User: The target is the ribonuclease P protein component from unclassified Desulfuromonas.

Target sequence: MSLFRSYRFPPVNRLRHRWEFMLVRENGIVFRTKYFIVYQASNDKKLKRLGITASRKIGNAVLRNHIKRLIRQFFRLNFDKLPASVDISIICKRGAASLTYAQVSSELSFLVKGNENK

Starting minibinder: DKSVSINLSSDDDDDDDDGKIKKPITIKLSKNDGKKRYKFIAKLPDGEEYTVTANEKLKFIAFDGFVSLLVENGLINEKNVKLLEKAYKKLRAQ

Co-folded model of the target and the binder:
Amino acid sequence: MSLFRSYRFPPVNRLRHRWEFMLVRENGIVFRTKYFIVYQASNDKKLKRLGITASRKIGNAVLRNHIKRLIRQFFRLNFDKLPASVDISIICKRGAASLTYAQVSSELSFLVKGNENK
Amino acid sequence: DKSVSINLSSDDDDDDDDGKIKKPITIKLSKNDGKKRYKFIAKLPDGEEYTVTANEKLKFIAFDGFVSLLVENGLINEKNVKLLEKAYKKLRAQ
Repeated sequence: MSLFRSYRFPPVNRLRHRWEFMLVRENGIVFRTKYFIVYQASNDKKLKRLGITASRKIGNAVLRNHIKRLIRQFFRLNFDKLPASVDISIICKRGAASLTYAQVSSELSFLVKGNENK
Repeated sequence: DKSVSINLSSDDDDDDDDGKIKKPITIKLSKNDGKKRYKFIAKLPDGEEYTVTANEKLKFIAFDGFVSLLVENGLINEKNVKLLEKAYKKLRAQ
């Protein structure tokens, strides 16, 4: 499967280990919005990576998977507009599990606007 | 800590169909030289708060992100962006 054909969310574009999440939080910019806490840090990997945290406090497993899927969809659809070497960690806040894609896109569009790929 | 505070109105949301004064969005841009940290806060009239926090090395990227956050969520317009940029310049000069 080709990365360029499907905009799939392959393992290489995921934050996987707890220490990776901690580094993004320690070294990054923190954005707090109505529905998300977003950590953004540059990396040296020439990769765009995403980690999503949706605790049981925001809903049951169905609801948590729903919001994760919408966030991954946003990341996939806007992949080329993201900074070239970035780690993004998104923590879902109360109410996030009820969002539509349009609301997710609006809340997260700052990640792809005003930033230039370098 | 040093800070600059401004109030921003949403004039572009006005369709000229009411005479009511809209409550402003309160912006606080702050820095702590000892901790080498910048923090930007937008408080909406309904009590909702948007914030950006970053180390001073990332201050310009963080400010650009703060502006984008407010613009993309429909909270400020181009006139407000210019006022916000002036406030940021004032903060950095302190």

Model: All structures and binding outcomes here are predictions from modelled complexes, not measurements.

User: L69, in the binder's first helix, rests against target T33 and F110. Does L69->V do anything to predicted binding?

Model: Yes, it weakens it greatly, and the starting design remains the parent. No reliable bound arrangement emerges. Valine is shorter and less suited to a helix, so it may fail to reach the target's aromatic ring.

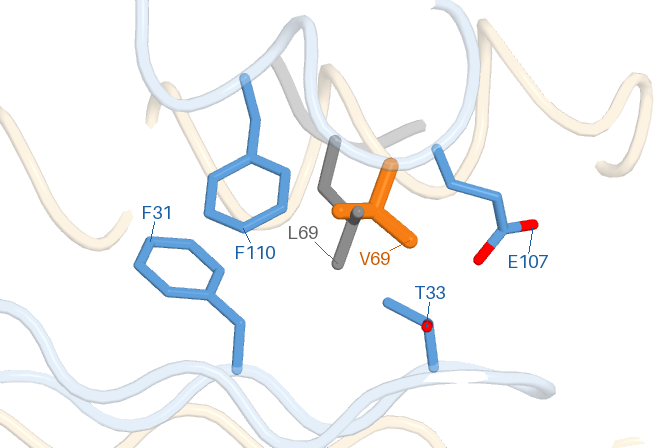
L69->V near target F31, T33, E107 and F110, with the old side chain gray, the new one orange and target residues blue. Here and below, any dashes link polar atoms that lie close in one sampled model; only those that persist from model to model count as bonds in the text.

User: In the same helix, E72 touches target S109 and K113. Which is predicted to bind more tightly, E72->K or the parent?

Model: The variant, which becomes the parent. Lysine keeps the contact with target S109 and hydrogen-bonds to the backbone of S109 and V112. Its amino group can donate to carbonyl oxygens at the end of the target's helix, which glutamate cannot, and this probably explains the gain.

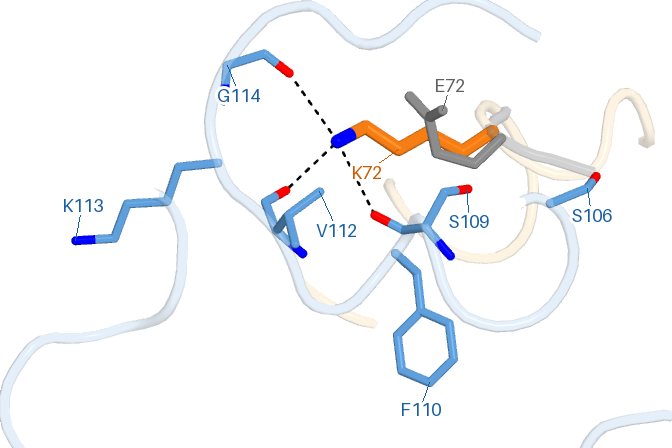
E72->K with target S109, V112, K113 and their neighbours.

User: Also in that helix, F66 grazes target F31, and N73 grazes target S106 and E107. Judge F66->V + N73->D: does predicted binding drop?

Model: Yes, steeply, and the binder can no longer be placed with confidence. Losing the ring may loosen the binder's core, or aspartate may repel target E107; the two effects cannot be separated.

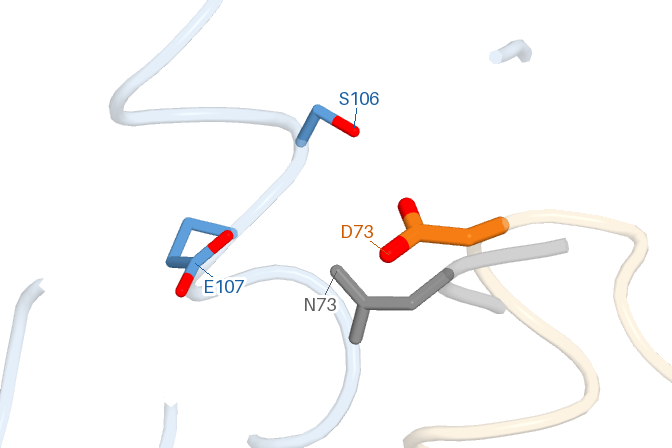
N73->D overlaid on the parent's pose, beside target S106 and E107.

User: Binder loop residue L58 leans on target I29. Is L58->Q expected to hold the target as well as before?

Model: Yes, about as well, so the parent stays. Glutamine still lies against target I29, suggesting that this contact can accept a polar side chain of similar size.

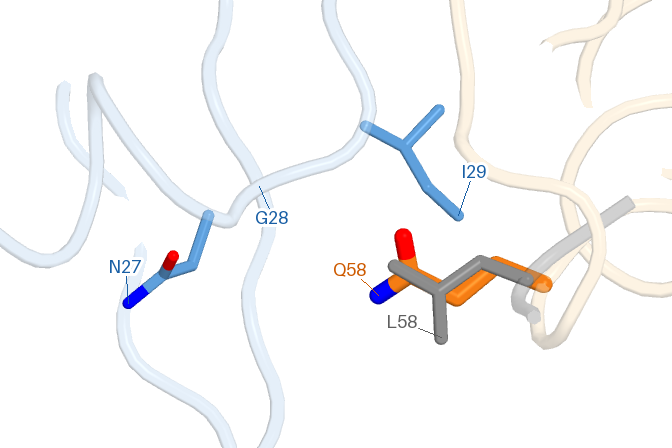
L58->Q with target N27, G28 and I29.

User: Besides L58 on target I29, the binder's first helix puts S68 against target F110. Does L58->S + S68->T sacrifice predicted strength?

Model: Yes, strength is lost, and the pair is dropped. Both new residues keep their partners. Serine may cover target I29 less fully, or branched threonine may sit awkwardly in the helix, but neither mutation is tested alone.

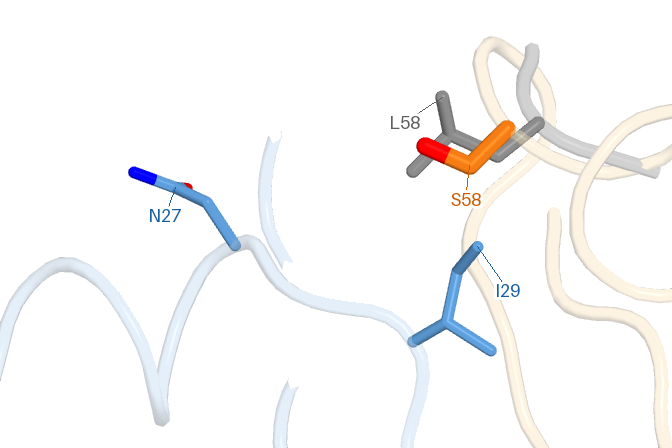
L58->S beside target N27 and I29.

User: E48, on the binder's fourth strand, contacts target K34, while A62 in the first helix contacts target I29. Does E48->D + A62->K reduce predicted affinity?

Model: Yes, it seems to fall sharply, leaving no dependable complex to inspect. Lysine may be too bulky and charged for alanine's place, and the shorter aspartate may reach target K34 poorly. Either could be responsible.

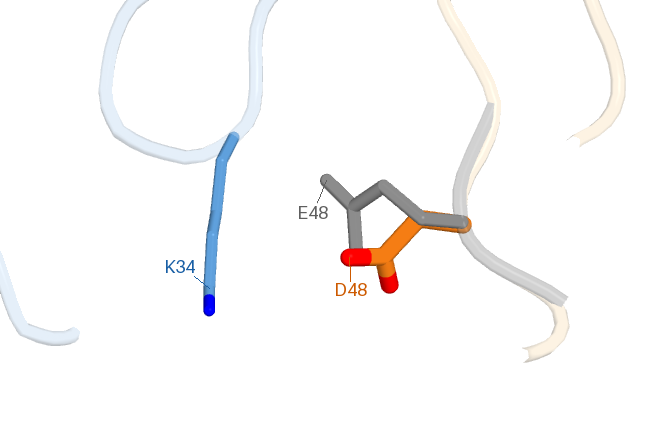
E48->D superimposed on the parent's pose, near target K34.

User: That strand also sets A54 against target I29. Does E48->H + A54->V, altering both this contact and the one with target K34, affect predicted binding?

Model: Yes, it weakens it severely. Histidine still meets target K34 and valine still meets target I29, so the contacts alone do not explain it. Lost negative charge and crowding by valine are both plausible.

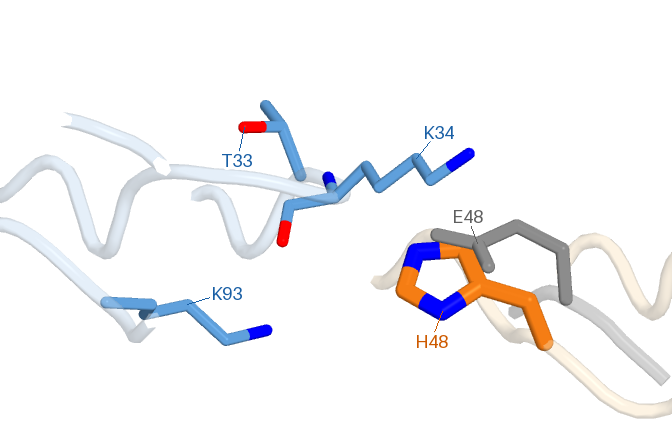
E48->H with target T33, K34 and K93.

User: Binder K72 touches target S109 and hydrogen-bonds to the backbone of S109 and V112. Compare K72->M with the parent: which is modelled as binding more tightly?

Model: The parent, by a wide margin. Methionine only brushes target S109 and F110, and the hydrogen bonds disappear. Since it too is long and flexible, lysine's advantage probably lies in its charged tip.

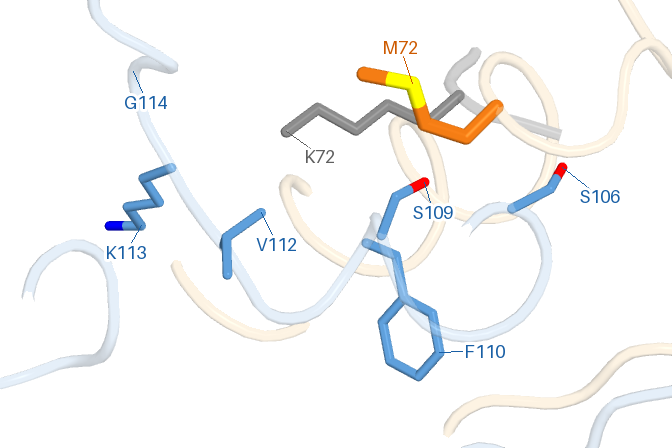
K72->M among target residues including S109, F110 and V112.

User: G65, in the binder's first helix, has only a glancing contact with target F31. Does predicted binding drop with G65->E?

Model: Yes, drastically, and no convincing docked structure is found. Glycine probably lets the helix approach closely, whereas glutamate would push bulk and charge against a hydrophobic surface. A faint contact need not mean spare room.

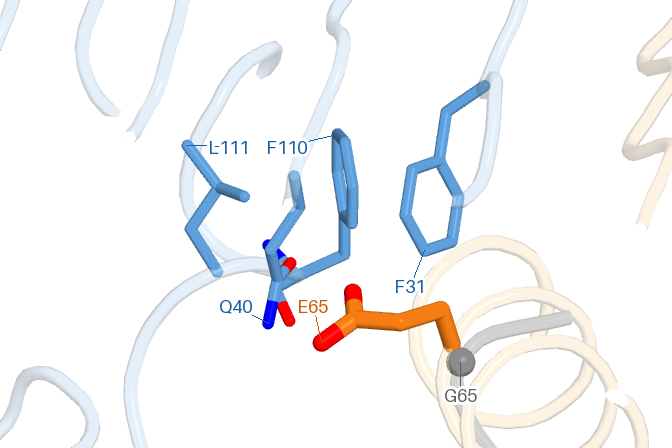
G65->E laid over the parent's pose, with target F31, Q40, F110 and L111.

User: Back to binder E48, which lies against target K34. Is E48->R alone expected to hold on as well as the parent?

Model: No, it holds on less well. Arginine scarcely reaches target K34, likely because an attraction between opposite charges has become a repulsion. Glutamate stays.

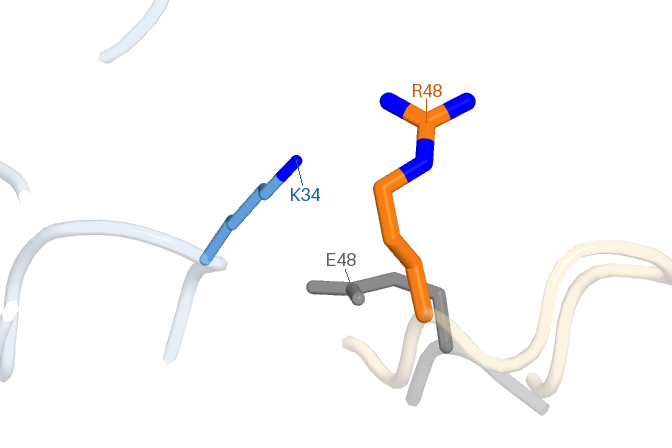
E48->R beside target K34.

User: T51, on the binder's fourth strand, pairs with target R32 through a hydrogen bond between backbones. Does T51->D sacrifice predicted strength?

Model: Yes, it does, so threonine is retained. Aspartate keeps the backbone bond, presses against target R32 and even forms a salt bridge with it, so the contacts do not account for the loss. One possibility is that aspartate, a poor strand former, unsettles the pairing.

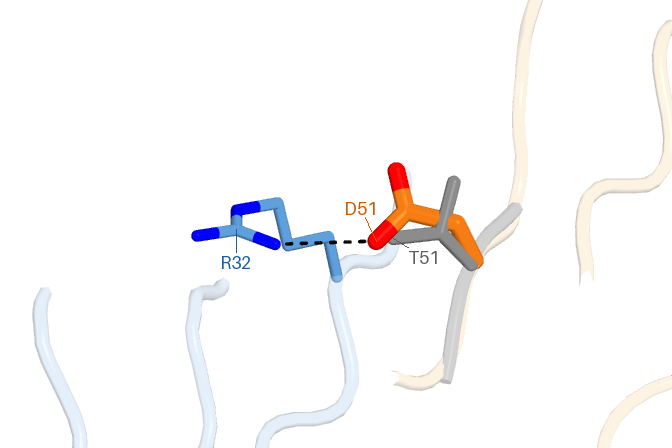
T51->D beside target R32.

User: Further along that strand, the backbone of T53 hydrogen-bonds to that of target V30. Does T53->E reduce predicted affinity?

Model: No, affinity seems to increase, and this variant becomes the parent. The backbone bond persists, with no new contact to explain the gain. Longer-range attraction to the positively charged target might contribute.

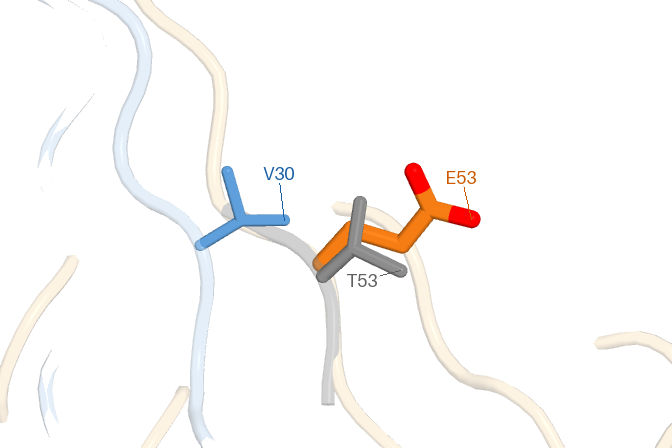
T53->E beside target V30.

User: N7, on the binder's first strand, has no lasting contact with the target. Does N7->H change predicted binding at all?

Model: Not really; it is neutral and is not kept. Histidine makes no consistent contact either, presumably because the position lies away from the interface.

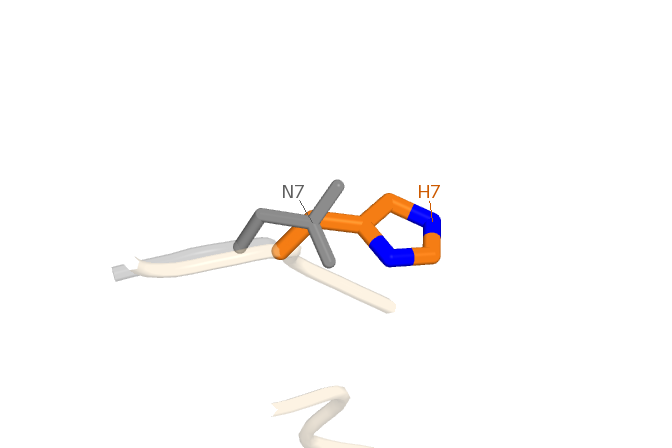
N7->H, with no target residue near enough to draw.

User: Binder strand residue V52 sits against target F31, while binder K72 now touches target S109 and bonds to the backbone of V112 and G114. Which is predicted to bind more tightly, V52->F + K72->R or the parent?

Model: The parent, by far. The variant has no trustworthy placement on the target. Phenylalanine may overfill the space beside target F31, or arginine's broad tip may fit the backbone site poorly; the pair does not reveal which.

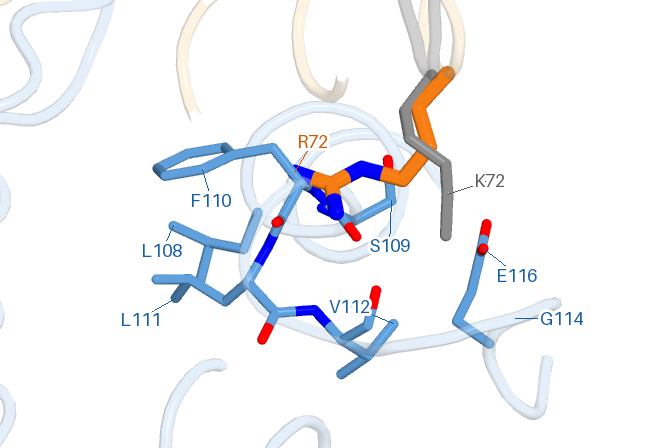
K72->R overlaid on the parent's pose, with target residues including S109, V112 and G114.

User: S5, on the binder's first strand, makes no stable target contact, and I61 in its first helix rests on target I29. Judge S5->I + I61->Q: does predicted binding drop?

Model: No, it climbs, and both mutations enter the parent. Binder I5 still lacks a regular contact and Q61 only skims target I29, so the contacts offer no clear reason. Isoleucine may stabilize the strand, or glutamine may suit a partly exposed helix position, but neither can be credited alone.

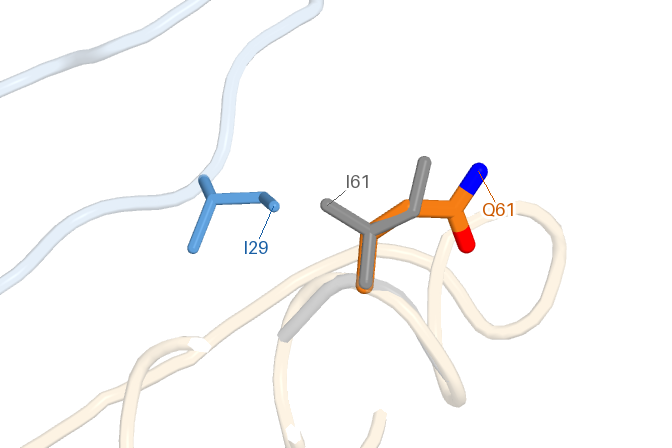
I61->Q beside target I29.

User: N80, in the binder's second helix, does not consistently touch the target. Is N80->Q expected to hold on as well as before?

Model: Yes, about as well, and the parent is unchanged. Glutamine also stays out of contact, so this conservative swap probably leaves the interface undisturbed.

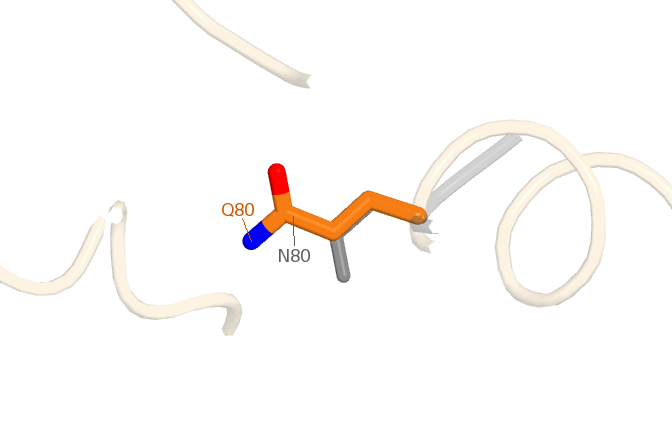
N80->Q, too far from the target for any of its residues to appear.

User: Return to binder V52, against target F31. Does V52->L by itself sacrifice predicted strength?

Model: Yes, a great deal, and the binder's position becomes uncertain. Leucine is also hydrophobic, but larger and less inclined to form a strand. A snug space suited to valine would fit both this result and the loss with the earlier phenylalanine-containing pair.

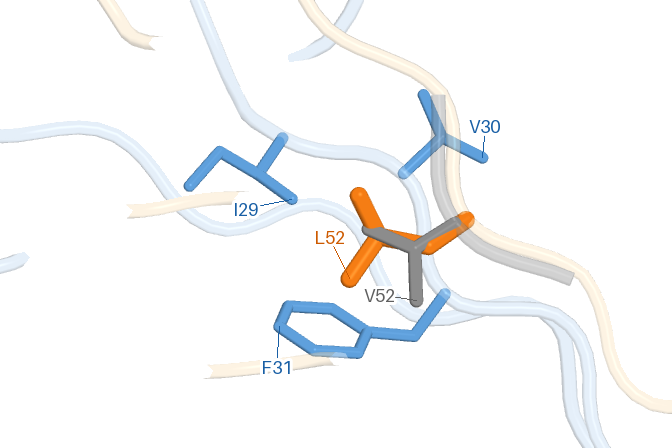
V52->L with target I29, V30 and F31.

User: Binder N73 now lightly touches target S106, E107 and F110. Does N73->Q reduce predicted affinity?

Model: No, affinity seems steady, and the parent keeps asparagine. Glutamine gains a hydrogen bond to the backbone of target S106, but the cost of ordering a longer side chain and displacing water may cancel the benefit.

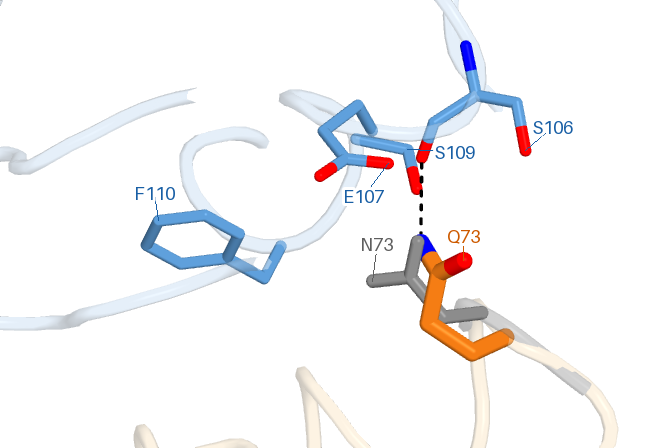
N73->Q with target S106, E107, S109 and F110.

User: Binder E53 pairs backbone to backbone with target V30, and binder L69 rests on target F110. Does E53->F + L69->A do anything to predicted binding?

Model: Yes, it weakens it greatly, and no credible complex forms in the model. Shortening the leucine echoes the loss with L69->V, though replacing the helpful glutamate may also matter.

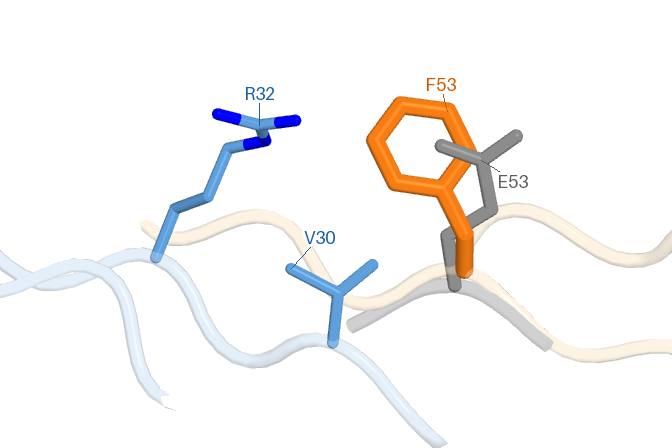
E53->F superimposed on the parent's pose, with target V30 and R32.

User: Which design is best overall?

Model: The one carrying S5->I + T53->E + I61->Q + E72->K. It is predicted to bind far better than the start, with a confidently modelled interface.

Final sequence: DKSVIINLSSDDDDDDDDGKIKKPITIKLSKNDGKKRYKFIAKLPDGEEYTVEANEKLKFQAFDGFVSLLVKNGLINEKNVKLLEKAYKKLRAQ

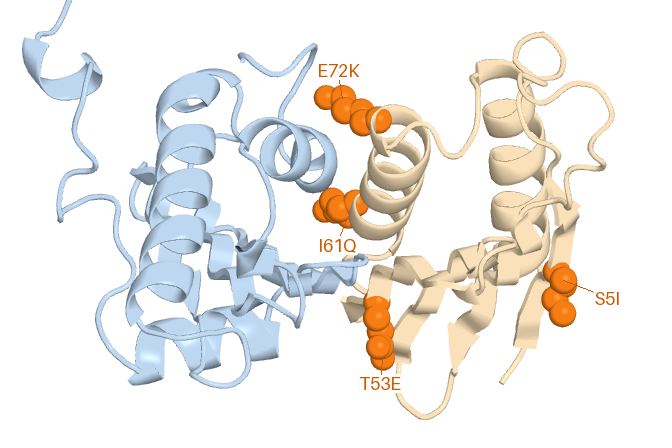
The final complex, with the target pale blue, the binder pale orange and side chains changed from the start as orange spheres.

User: What does this target want from a binder?

Model: The predictions favor a strand that pairs with the target's backbone at V30 and R32, alongside a helix that covers target F110. On the binder's strand, they prefer acidic E48 beside target K34, strand-friendly threonine over aspartate at 51, compact V52 against target F31, and glutamate at 53. Binder Y50 lies on target T33, though it is never varied.

On the binder's helix, they favor glycine over glutamate at 65, a full-length leucine at 69 against target F110, and lysine at 72 to donate hydrogen bonds to the backbone of target S109, V112 and G114. Binder S68 adds a bond to the backbone of target F110. Around target I29 sit binder A54, L58 and A62. Position 58 tolerates glutamine, while the two alanines seem best left small, although that evidence comes only from paired mutations.

The predictions argue against enlarging binder positions 52 or 65, shortening 69, placing a positive charge at 48 or removing the amino group at 72. They also give no reason to chase contacts for their own sake, since neither the extra salt bridge at 51 nor the extra hydrogen bond at 73 improves modelled binding.